# Reading substitutions in a minibinder against a ribosomal protein acetyltransferase

The binder covered a helix and neighboring strands and loops on ribosomal-protein-S5p-alanine acetyltransferase from Myxococcota, a surface where nonpolar patches lay among several arginines. All structures and effects described here were computed rather than measured.

Target sequence: MRPRLETKRLVLRLAEPLEAHLVVDYLDRNRAHLARWEPDPPPGFYTEAYWRERIHQLRREEDEGRLVRVHMFERGARDARVVGTIGLSNIVRGAFHNAHLGFGLDGALEGHGYMREALEAMIEYAFGPLELHRLEANHQPHNLRSAGLLRRLGFVPTGYARDYLHIDGTWRDHVQTALINDRWRKSSRSS

Starting binder, a 63-residue design with three helices: SSDDVNADLSEEERKDALEFMKPVVKLLKKFGLLDVLEKLSKSKSKYFREIVEEAIKEVEEEE

Predicted structure:
């Protein structure tokens, strides 16, 4: 089931294919800001055609239980606008019940608690309806805003990954962190 | 040259980053990754270098 989560200032949901232009607008506004933290984009990344198809692909992967992606929309805005993204990827069940958490925010909104607000809701969704036991979030060491945010959310460092991702022309180290759901209960659900 | 991505952190955000960096420093020392600590201390980000140096100092004072 695709989440639609509401917070004080935000709605968290996957954009519709017809809303691809809103995703592209977010990415264009933040191209330089995001480039230092995120892997190089594939061809066509900044086009509506790419995102229309990509949103269909994300729906299929979510239906298969492999990931969840949401866009952050400003609540109550007259015109819809994407201001960030949150993803749970590499969802693995069995003995693991784990996902990797990734997130990005519009550079203009940094420092005003938007991502903390969004991640609190997303973590509740991950540990509640998704019944995950662990979330992993990795950040480049000098990304102090992400480090402090993860601390406030209860993440703890668990390791250090040298040359973890190729970003902005080189292999980048990451601090590895995790958050454990200490209220996790095994579901009786078979699938 | 590069921008210092940490120039706009609030005092609260800096305190959170310091408190998070302390267990990172402990982890790196425990695993013998002192070359990584040296690398972090030479980051282009002045504000990050200051946080790392303060974290090292505080960790060493706690033994």
């Amino acid at each position: 089931m695709r989440p639609r989560l509401e917070t004080k200032r935000l709605v968290l949901r996957l954009a519709e294919p017809l809303e691809a232009h809103l995703v592209v607008d977010y990415l264009d506004r933040n191209r330089a800001h995001l480039a230092r933290w995120e892997p190089d984009p594939p061809p066509g990344f900044y086009t509506e055609a790419y995102w229309r198809e990509r949103i269909h692909q994300l729906r299929r992967e979510e239906d298969e239980g492999r990931l969840v992606r949401v866009h952050m929309f400003e609540r109550g805005a007259r015109d819809a606008r994407v201001v960030g993204t949150i993803g749970l990827s590499n969802i693995v069940r069995g003995a693991f019940h784990n996902a990797h958490l990734g997130f990005g925010l519009d550079g203009a909104l940094e420092g005003h608690g938007y991502m903390r607000e969004a991640l609190e809701a997303m973590i509740e969704y991950a540990f509640g309806p998704l019944e995950l036991h662990r979330l992993e979030a990795n950040h480049q060491p000098h990304n102090l805003r992400s480090a402090g945010l993860l601390r406030r959310l209860g993440f703890v460092p668990t390791g250090y990954a040298r040359d973890y991702l190729h970003i902005d022309g080189t292999w980048r180290d990451h601090v590895q962190t995790a958050l454990i759901n200490d209220r996790w209960r095994k579901s009786s659900r078979s699938s | 040259s590069s921008d210092d991505v940490n120039a706009d952190l609030s005092e609260e955000e800096r305190k959170d980053a310091l408190e998070f960096m302390k267990p990172v420093v402990k982890l790196l020392k425990k695993f013998g990754l002192l070359d990584v600590l040296e690398k972090l201390s030479k980051s282009k980000s002045k504000y990050f270098r200051e946080i790392v140096e303060e974290a090292i100092k505080e960790v060493e004072e706690e033994e």

Every substitution was made in the binder, and each mutant was built on and compared with the running best.

## Mutant 1

p.Tyr47Ile was computed to be favorable and became the running best. In helix 3, both side chains only grazed target Leu144, while binder Ile51 lost its packing there. These contacts did not explain the gain.

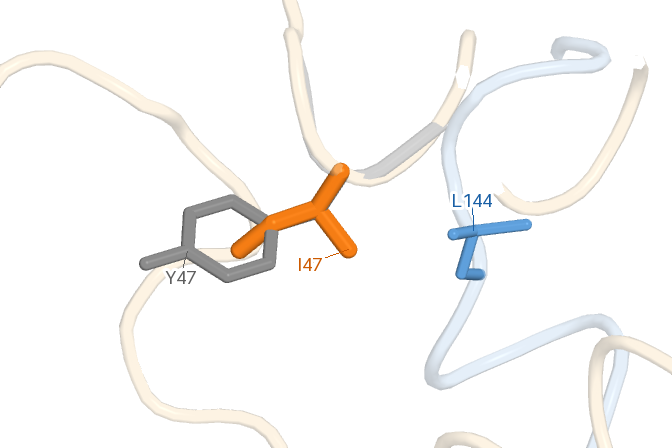
p.Tyr47Ile beside target Leu144, with the old side chain gray, the new one orange and target residues blue. These views use one predicted model apiece and draw its polar contacts as dashes; some don't hold up in repeat predictions, and the text doesn't count them.

## Mutant 2

p.Glu13Lys, p.Asp16Glu and p.Phe20Met, all in helix 1, left predicted affinity about the same and were not kept. Binder position 13 lost its salt bridge to target Arg145, and position 16 kept one to target Arg152 but not Arg151. Binder Met20 traded target His139 for Leu150, preserving most of the packing.

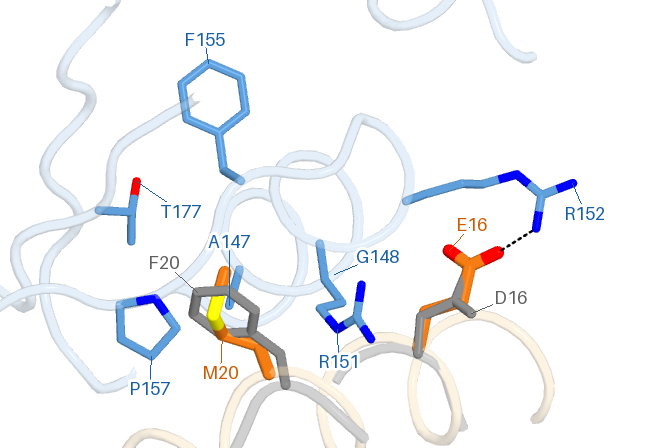
p.Phe20Met and p.Asp16Glu near target Ala147, Arg151, Arg152 and Pro157.

## Mutant 3

The combination of p.Glu12Tyr, p.Leu27Phe and p.Lys39Arg scored below the running best and was dropped. Binder position 12 lost its salt bridge to target Arg152, and position 27 shifted from the target's Pro157–Gly159 strand to Tyr160. Binder Arg39 still paired with target Asp173 but approached the like-charged Arg162. Any of these could have contributed.

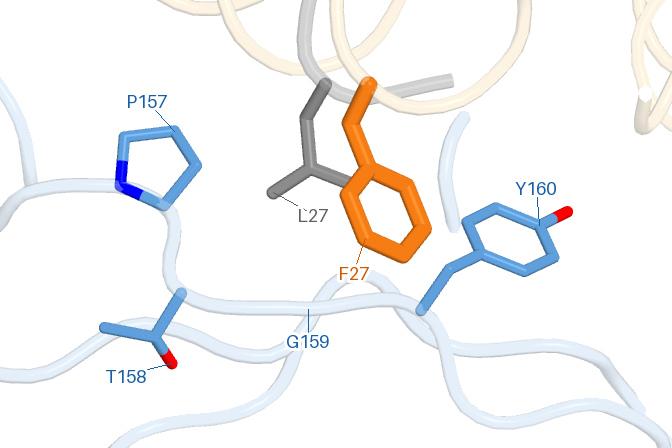
p.Leu27Phe beside target Pro157, Thr158, Gly159 and Tyr160.

## Mutant 4

With p.Leu33Met, predicted affinity increased, giving a new running best. In helix 2, leucine had scarcely reached target Arg162, whereas methionine packed against both Arg162 and Tyr160. Its longer, flexible side chain probably bridged the gap better, although contacts also shifted around binder Phe20 and Leu27.

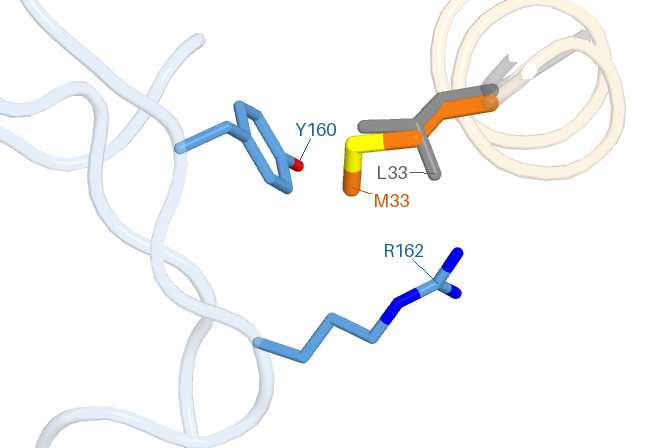
p.Leu33Met beside target Tyr160 and Arg162.

## Mutant 5

Together, p.Glu12His, p.Glu13Lys and p.Leu27Phe were strongly disfavored by the calculation and discarded. The binder lost its salt bridges from positions 12 and 13 to target Arg152 and Arg145, and its new lysine sat near the positive Arg145. Binder position 27 exchanged target Thr158 for Tyr160. Since mutant 2 had tolerated p.Glu13Lys, the other substitutions or the combined loss of acids seemed likelier causes.

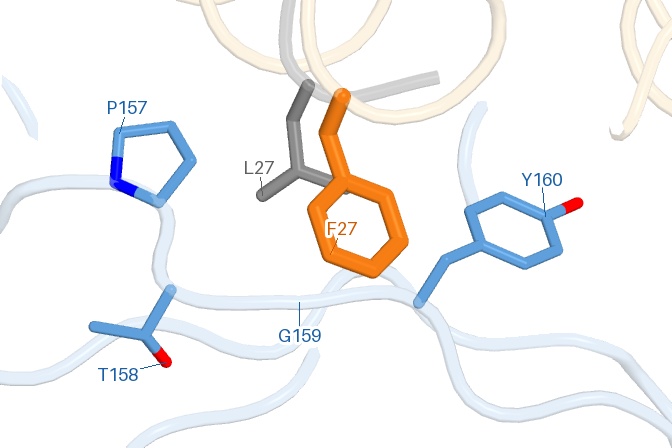
p.Leu27Phe against the target strand from Pro157 to Tyr160.

## Mutant 6

p.Pro23Gln scored about level with the running best and was not adopted. Both residues packed on target Pro157 from helix 1, suggesting that this contact did not need proline's ring.

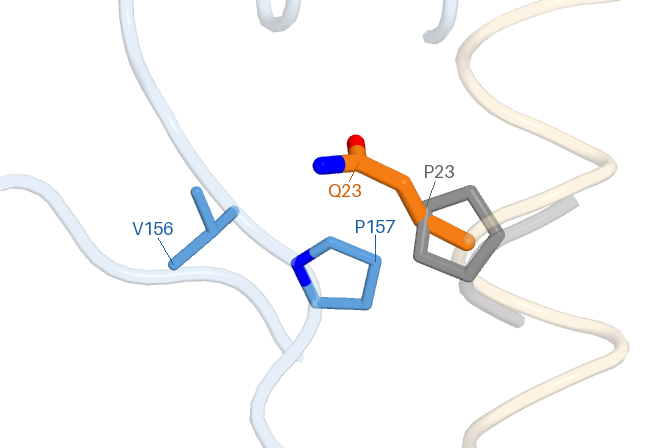
p.Pro23Gln near target Val156 and Pro157.

## Mutant 7

p.Leu27Arg underperformed in silico and was set aside. The binder's leucine had lain across target Thr158 and Gly159. Arginine added a hydrogen bond to the Thr158 backbone but lost the Gly159 contact. Glycine leaves a flat surface, which a compact nonpolar side chain probably covered better than a long, charged one.

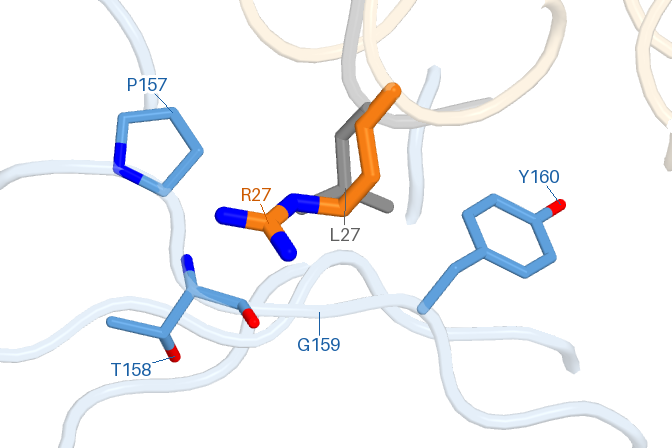
p.Leu27Arg with target Pro157, Thr158, Gly159 and Tyr160.

## Mutant 8

p.Phe48Ser was computed to be roughly neutral, so the running best stood. From helix 3, phenylalanine had packed on target Pro141, His142 and Leu144, while serine reached only His142. Binder Ile51 regained contact with target Leu144, perhaps compensating for the missing ring.

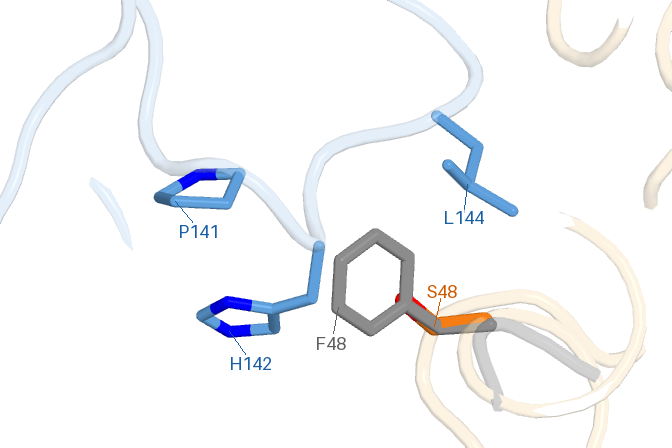
p.Phe48Ser near target Pro141, His142 and Leu144.

## Mutant 9

Predicted affinity decreased with p.Glu12Arg, p.Phe20Met and p.Leu28Glu, which were not kept. Binder position 12 went from pairing with target Arg152 to presenting a like charge, and position 28 gave up most of its packing on target Tyr160. Binder Met20 covered less than phenylalanine had, but methionine was tolerated in mutant 2, making the two charge changes more suspect.

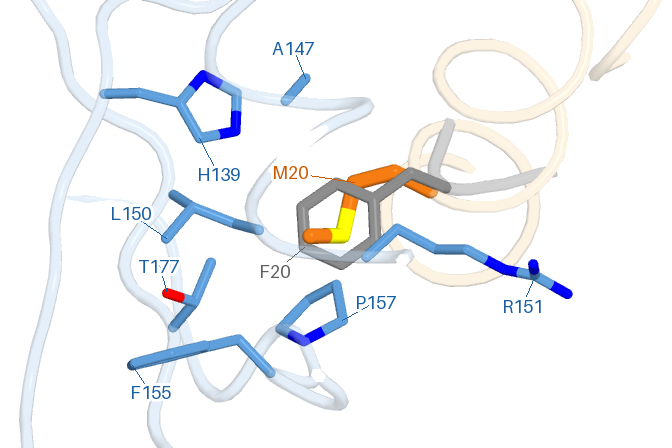
p.Phe20Met among target Ala147, Leu150, Arg151, Phe155, Pro157 and Thr177.

## Mutant 10

p.Phe20Trp made little difference to predicted affinity and was left out. Tryptophan retained all of phenylalanine's contacts and added packing and a hydrogen bond with target His139. The site evidently had room for a larger ring without rewarding it.

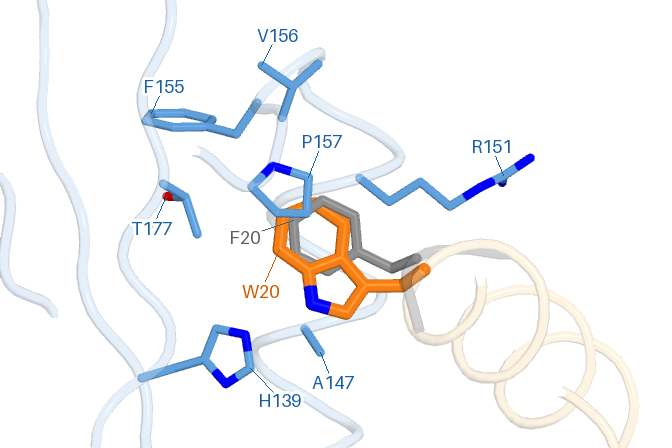
p.Phe20Trp among target His139, Ala147, Arg151, Phe155 and Pro157.

## Mutant 11

The mutant carrying p.Leu9Ala, p.Met33Phe and p.Asp35Glu scored far below the running best and was dropped. In the binder's N-terminal loop, alanine only brushed target Leu144 and Arg145, where leucine had packed. In helix 2, position 33 lost target Tyr160 and Arg162, and position 35 lost its salt bridge to Arg162. A few new contacts elsewhere apparently could not offset these losses, whose individual costs remained unknown.

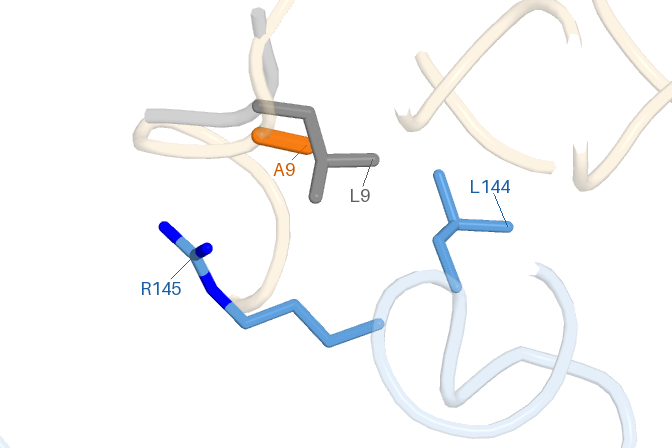
p.Leu9Ala beside target Leu144 and Arg145.

## Mutant 12

p.Phe20Met, p.Lys44Glu and p.Ser45Gly together outperformed the running best in silico, and all were carried forward. At the end of helix 2, lysine had made no lasting target contact, whereas glutamate formed a salt bridge with target Arg172 and packed and hydrogen-bonded with His142. Binder Met20 lost target Phe155 and Val156, and loop position 45 stayed off the target. The glutamate offered a plausible explanation, but it was never tested alone.

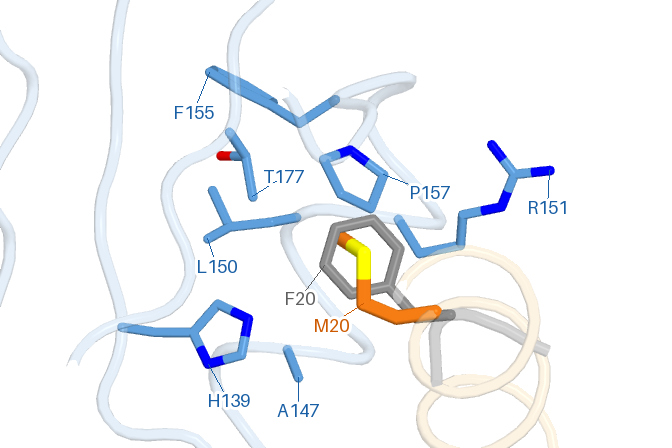
p.Phe20Met with target Ala147, Leu150, Arg151, Pro157 and Thr177.

## Mutant 13

p.Met20Glu was computed to be unfavorable and was not retained. Glutamate gained a hydrogen bond to target His139 but lost methionine's packing on Leu150 and Thr177. Placing a charge in this largely nonpolar site probably cost more than the bond returned.

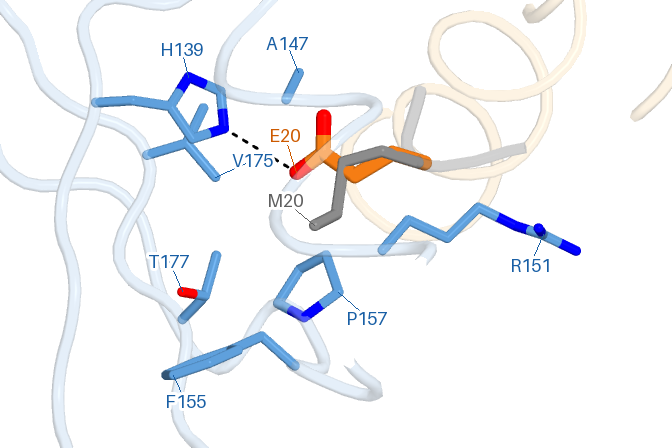
p.Met20Glu near target His139, Ala147, Arg151 and Pro157.

## Mutant 14

The calculation was largely indifferent to p.Val36Asp, and valine stayed. In helix 2, packing on target Tyr160 and Arg162 gave way to a salt bridge with Arg162. The aspartate also sat near the target's negative Asp173, so gains and losses may have canceled.

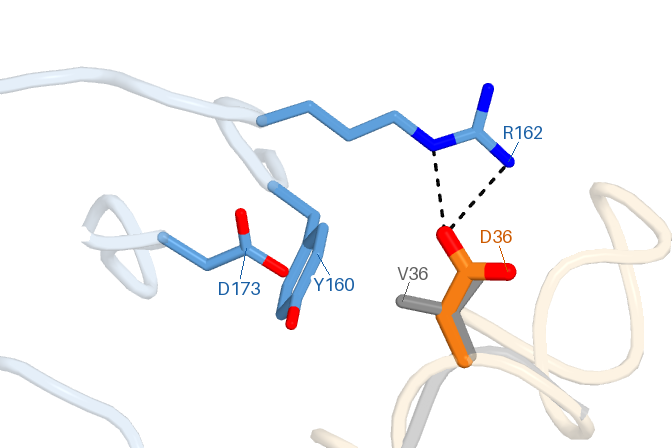
p.Val36Asp near target Tyr160, Arg162 and Asp173.

## Mutant 15

Predicted affinity decreased sharply with p.Ala17Trp, which was discarded. Alanine had packed on target Leu144, and tryptophan also reached Ala147. However, binder Glu12 lost its salt bridge to target Arg152, and binder Leu27 lost target Thr158. The bulky ring may have nudged helix 1 out of position.

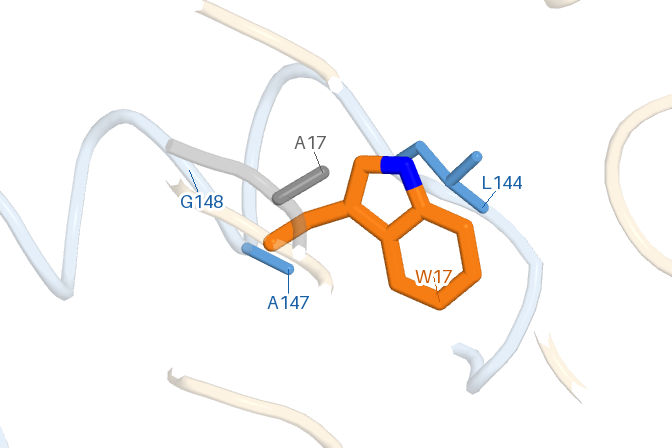
p.Ala17Trp against target Leu144, Ala147 and Gly148.

## Mutant 16

p.Pro23Ala, p.Val36Ala and p.Glu44Asn jointly scored about even with the running best and were not adopted. Binder Ala23 still packed on target Pro157, while binder Ala36 lost target Arg162 and barely met Tyr160. Binder Asn44 kept the packing and hydrogen bond with target His142 but lost the Arg172 salt bridge, suggesting that this charge pair was dispensable.

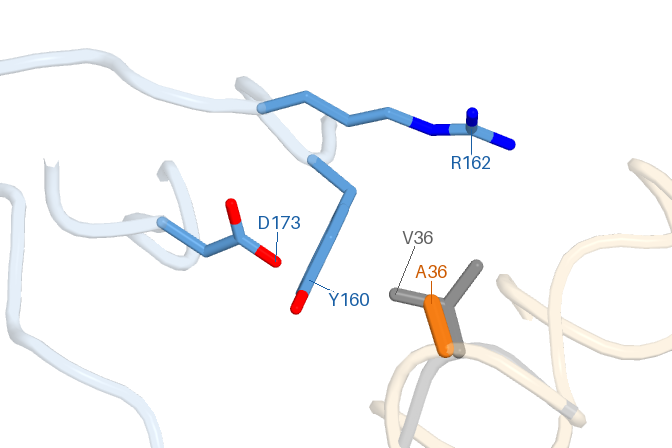
p.Val36Ala near target Tyr160, Arg162 and Asp173.

## The resulting design

Mutant 12 was the overall best, carrying p.Phe20Met, p.Leu33Met, p.Lys44Glu, p.Ser45Gly and p.Tyr47Ile. It scored far above the starting binder, and its interface was predicted with confidence.

Final binder: SSDDVNADLSEEERKDALEMMKPVVKLLKKFGMLDVLEKLSKSEGKIFREIVEEAIKEVEEEE

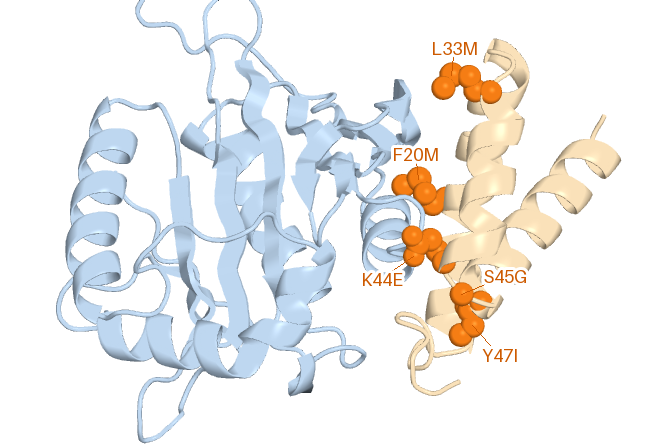
The final complex, with the target pale blue, the binder pale orange and side chains that differed from the start as orange spheres.

## What this target wanted from a binder

The predictions favored nonpolar coverage along helix 1. Binder position 20, facing target Ala147, Leu150 and Pro157, accepted phenylalanine, tryptophan or methionine. Position 17 did far better with alanine than tryptophan against target Leu144, and position 27 did best with leucine over target Thr158 and Gly159. Elsewhere in the binder, Met33 was favored against target Tyr160 and Arg162, as was Ile47, for unclear reasons.

Evidence from combined substitutions was less certain. It supported keeping binder Leu9 on target Leu144, binder Leu28 on target Tyr160 and an acid at position 12 opposite target Arg152. It also suggested a hydrogen-bonding residue at position 44 beside target His142. Binder positions 23, 36 and 48 touched the target but tolerated the replacements tried.

The calculations argued most clearly against bulk at binder position 17, glutamate at 20 and arginine at 27, and more tentatively against positive charges facing the target's arginines. None of the single substitutions that added a hydrogen bond or salt bridge at the expense of packing improved predicted affinity.